# Designing a minibinder for a Burkholderia protein-tyrosine-phosphatase

Target sequence: MTPTPLPCLLVVCEGNVCRSPLAAALLAAKLPRAQVGSAGLAPPPGRPADPLARDMARARGLDLAAHTARPVTTAMSAQADLIFVMDHAQRRVLEARHPFLRGRVFRLGEFTRVADGMPPGIDIFDPYRGTRDDFVRCAALIDLAVGSWLPRLAARWPQATASFHDSQP

Starting binder: QMSIAEEIIKYFEKRGDKDAAKILLKVAKDHDVNDNEVITLFLIILEAKKKGGASNEKIERELEAYLEKRRKKKQ

All structures and binding changes described here are computational predictions, not experimental observations.

## Step 1: Y11N

What happens when asparagine replaces Y11 in the binder's first helix?

Prediction: The effect is negative, and the starting design stays. Y11 lies against the target's loop residues A115 and M118, whereas N11 yields no reliable model of the complex. A small polar amide probably cannot cover this nonpolar patch as the ring does.

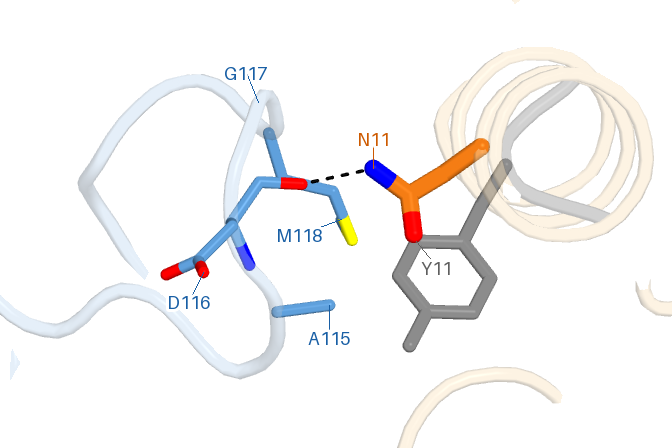
Y11N near the target's A115, D116, G117 and M118, with the old side chain gray, the new one orange and target residues blue. The close-ups each come from a single predicted structure, whose polar contacts are dashed; the text goes by what most predictions agree on, which may be fewer bonds.

## Step 2: E47K

How does reversing a charge in helix 3 affect the binder?

Prediction: Affinity is lower, so the edit is dropped. E47 forms a salt bridge with the target's R137. With lysine, the model cannot place the binder confidently, plausibly because an attraction becomes a repulsion.

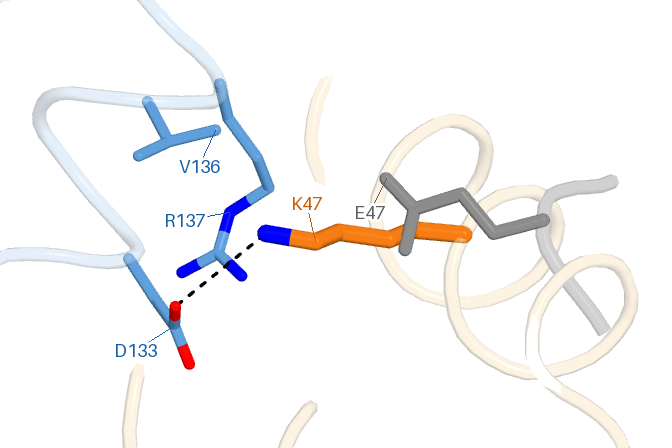
E47K with the target's D133, V136 and R137.

## Step 3: K73R

Does exchanging one positive residue for another in helix 4 matter?

Prediction: The edit is helpful and is carried forward. K73 only grazes the target's R129, G130 and T131. R73 rests against R129 and hydrogen-bonds to the backbone of D126, P127 and Y128. Arginine's broad tip, with several hydrogen-bond donors, seems better suited to this loop.

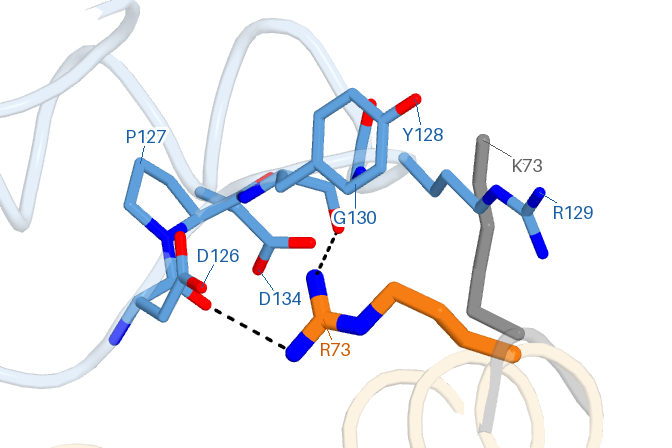
K73R, with the old binder laid onto the new pose, beside the target's D126, P127, Y128, R129, G130 and D134.

## Step 4: I39L

What follows from swapping I39 in helix 3 for its isomer, leucine?

Prediction: Affinity is much higher, and the best design so far now carries K73R and I39L. I39 has only glancing contact with the target's V114, I122 and L141, while L39 settles against V114 and I122. Leucine branches farther from the backbone, which may fit this hydrophobic surface better.

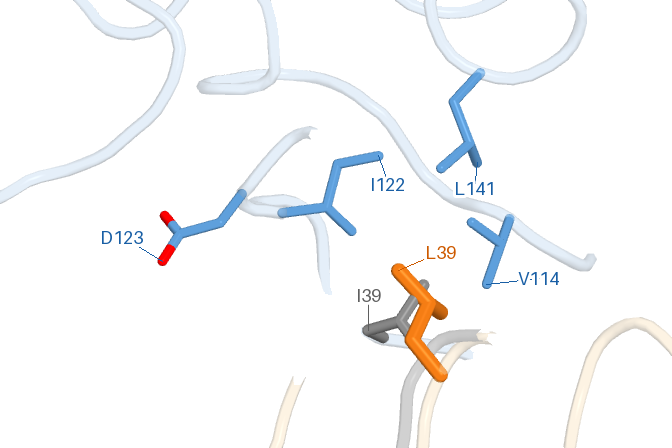
I39L with the target's V114, I122, D123 and L141.

## Step 5: T40Q

How does the binder fare with a longer polar residue at position 40 of helix 3?

Prediction: It is far less likely to bind, and T40 stays. Threonine just brushes the target's F125 and R137. Glutamine presses against both and hydrogen-bonds to R137, but the binder's E47 loses its salt bridge to that arginine. The new bond may come at the expense of a more valuable one.

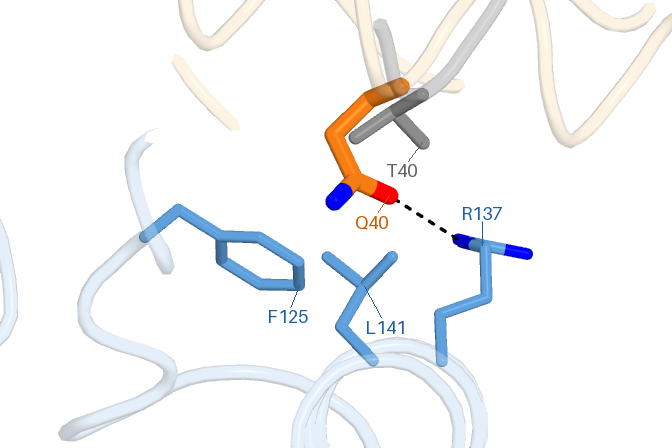
T40Q with the target's F125, R137 and L141.

## Step 6: I44T

What does threonine do in place of I44, one turn farther along helix 3?

Prediction: The effect is strongly negative, so I44 remains. Isoleucine lies against the target's R137, and threonine hydrogen-bonds to it instead. Elsewhere, the binder's L39, T40 and Y66 gain contacts with the target's L141, R137 and D134, respectively. However, binder R73 loses both its packing against R129 and a salt bridge it has by now formed with D134. These losses, along with reduced nonpolar cover for R137, may outweigh the gains.

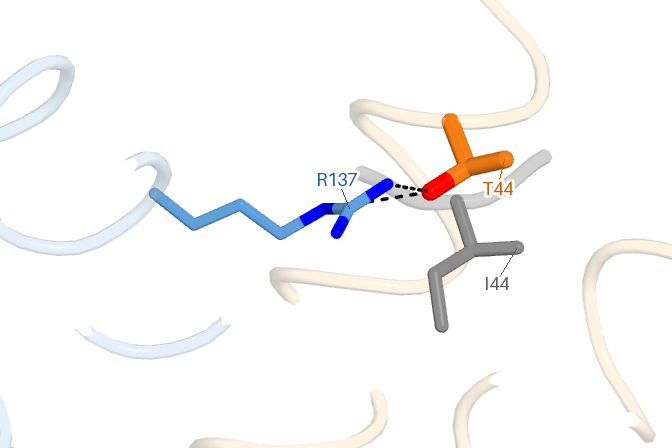
I44T with the target's R137.

## Step 7: E47L

What if the binder's position 47 is hydrophobic?

Prediction: The design is a much poorer binder and is set aside. Leucine cannot form a salt bridge with the target's R137, and no dependable pose emerges. Taken with E47K, this suggests that the glutamate's attraction matters, beyond simply avoiding a positive charge.

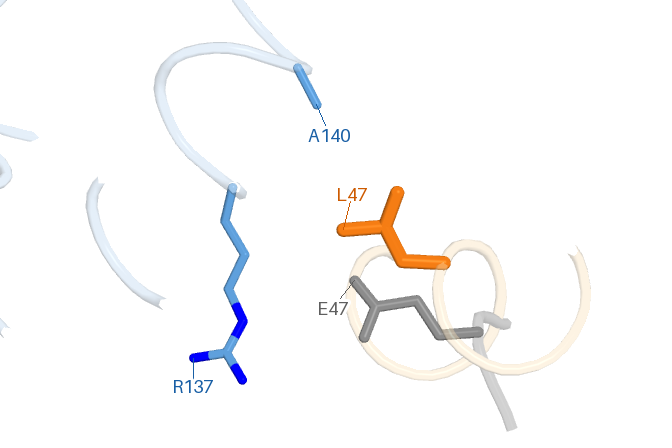
E47L with the target's R137 and A140.

## Step 8: E7Q, I8V and T40Q

How do two edits in helix 1 combine with glutamine at position 40?

Prediction: Affinity is far lower, and none of the edits is kept. Q7 retains E7's contacts with the target's M118 and P119, the shorter V8 largely loses I8's contact with M118, and Q40 leans on F125. T40Q is already predicted to be very harmful alone, so the helix 1 edits cannot be judged here.

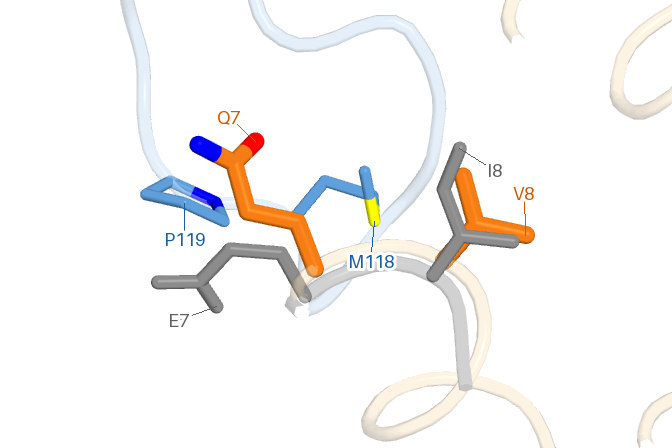
E7Q and I8V with the target's M118 and P119.

## Step 9: I44S

What is the effect of serine at the binder's position 44?

Prediction: The edit is very harmful, and isoleucine stays. I44's packing against the target's R137 gives way to an uncertain pose. With both serine and threonine faring badly, this position seems to need nonpolar bulk, which can rest along an arginine's hydrocarbon stem.

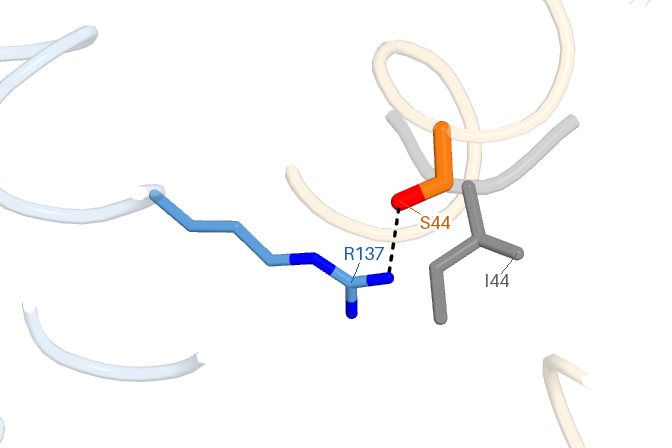
I44S with the target's R137.

## Step 10: I8V, F42R and E47D

What comes of editing position 8 in helix 1 together with positions 42 and 47 in helix 3?

Prediction: The design is much less likely to bind, and all three edits are discarded. Beforehand, I8 touches the target's M118, F42 covers V114, A115 and M118, and E47 pairs with R137. Afterward, the model finds no convincing arrangement. Reduced bulk at 8, a charge on a nonpolar patch at 42 and shorter reach at 47 could each contribute.

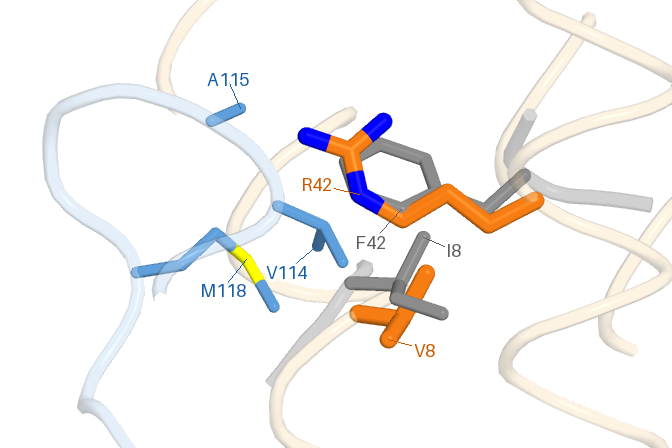
F42R and I8V with the target's V114, A115 and M118.

## Step 11: E7Q, I9V and E13R

How does the binder respond to three edits within helix 1?

Prediction: The effect is positive, and all three join K73R and I39L in the best design so far. E7 touches the target's M118 and P119, whereas Q7 touches only P119. Positions 9 and 13 make no lasting target contact before or after, and binder R73 stops packing against the target's R129. These contacts do not explain the gain, and no single edit can be credited.

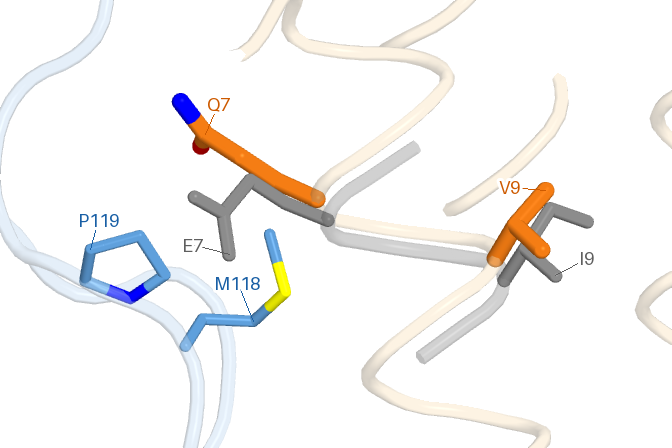
E7Q and I9V with the target's M118 and P119.

## Step 12: T40Q

What does glutamine at position 40 do in this updated binder?

Prediction: Affinity is lower, so threonine remains. Where T40 makes only light contact, Q40 packs against the target's F125 and hydrogen-bonds to R137. As in step 5, the salt bridge from binder E47 disappears, supporting the idea that Q40 can compete for R137.

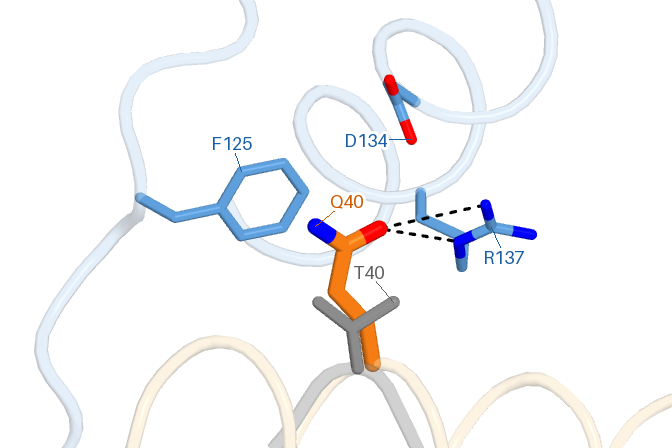
T40Q with the target's F125, D134 and R137.

## Step 13: Y66R

What happens when arginine replaces Y66 in helix 4?

Prediction: The result is a far poorer binder, and Y66 is retained. Tyrosine scarcely meets the target's D134. Arginine forms a salt bridge with it, and binder L39 regains a lapsed contact with the target's I122. But R66 also sits close to the target's positive R137, and that repulsion may outweigh both gains.

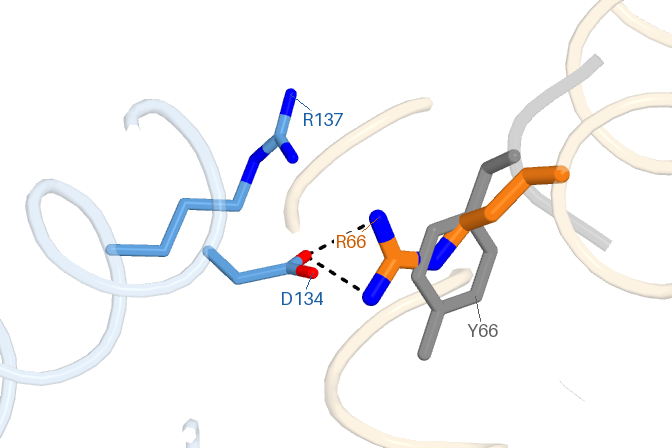
Y66R with the target's D134 and R137.

## Step 14: L46I

How does a leucine-to-isoleucine swap play out at position 46 of helix 3?

Prediction: The edit is strongly harmful and is not kept. L46 lightly touches the target's V114 and A115. I46 makes no consistent target contact, although binder F42 picks up A115. Such small shifts do not explain the size of the effect, but isoleucine's branching next to the backbone may suit this helix less well.

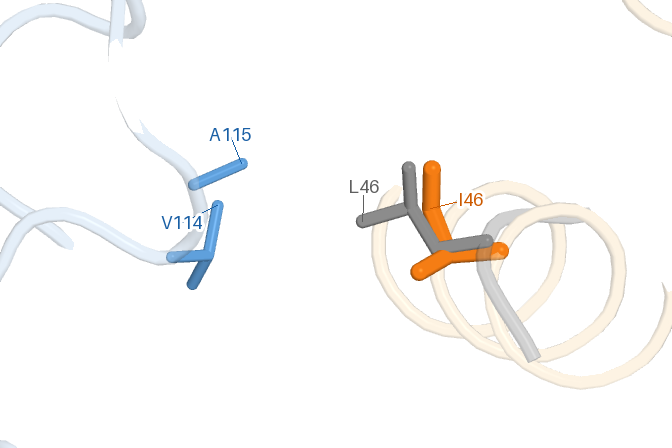
L46I with the target's V114 and A115.

## Step 15: F42Y

What does adding a hydroxyl to F42 in helix 3 do?

Prediction: Binding becomes much less likely, so phenylalanine stays. F42 sits against the target's V114 and M118, while Y42 leaves the binder's placement uncertain. This nonpolar patch may offer the hydroxyl neither room nor a hydrogen-bond partner.

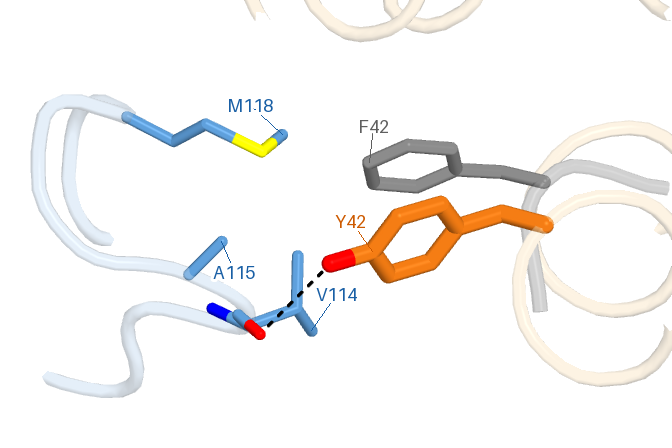
F42Y with the target's V114, A115 and M118.

## The best design overall

The design from step 11 carries E7Q, I9V, E13R, I39L and K73R. It is a far better predicted binder than the starting design, with a confidently modelled interface.

Final sequence: QMSIAEQIVKYFRKRGDKDAAKILLKVAKDHDVNDNEVLTLFLIILEAKKKGGASNEKIERELEAYLEKRRKRKQ

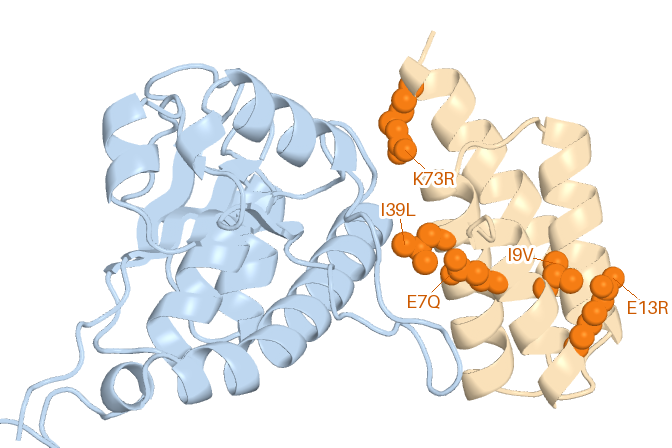
The final complex, with the target pale blue, the binder pale orange and side chains that differ from the start as orange spheres.

## What this target wants from a binder

The predictions favor nonpolar cover for the target's V114, A115 and M118, supplied by the binder's aromatic Y11 and F42 and by leucine at 39. Binder Q7 and N36 add contacts with the target's P119 and F125.

At the target's R137, they favor a glutamate at binder position 47 for the salt bridge, with hydrophobic L43 and I44 alongside and L43 also reaching the target's L141. Arginine is preferred to lysine at binder position 73, where it finally rests against the target's G130 and pairs with D134.

The predictions argue against small polar residues at binder positions 11 and 44, tyrosine at 42, isoleucine at 46, glutamine at 40, loss of the acid at 47 and a new positive charge near the target's R137. In these models, an extra hydrogen bond or salt bridge is a poor trade when it disturbs existing contacts or brings like charges together.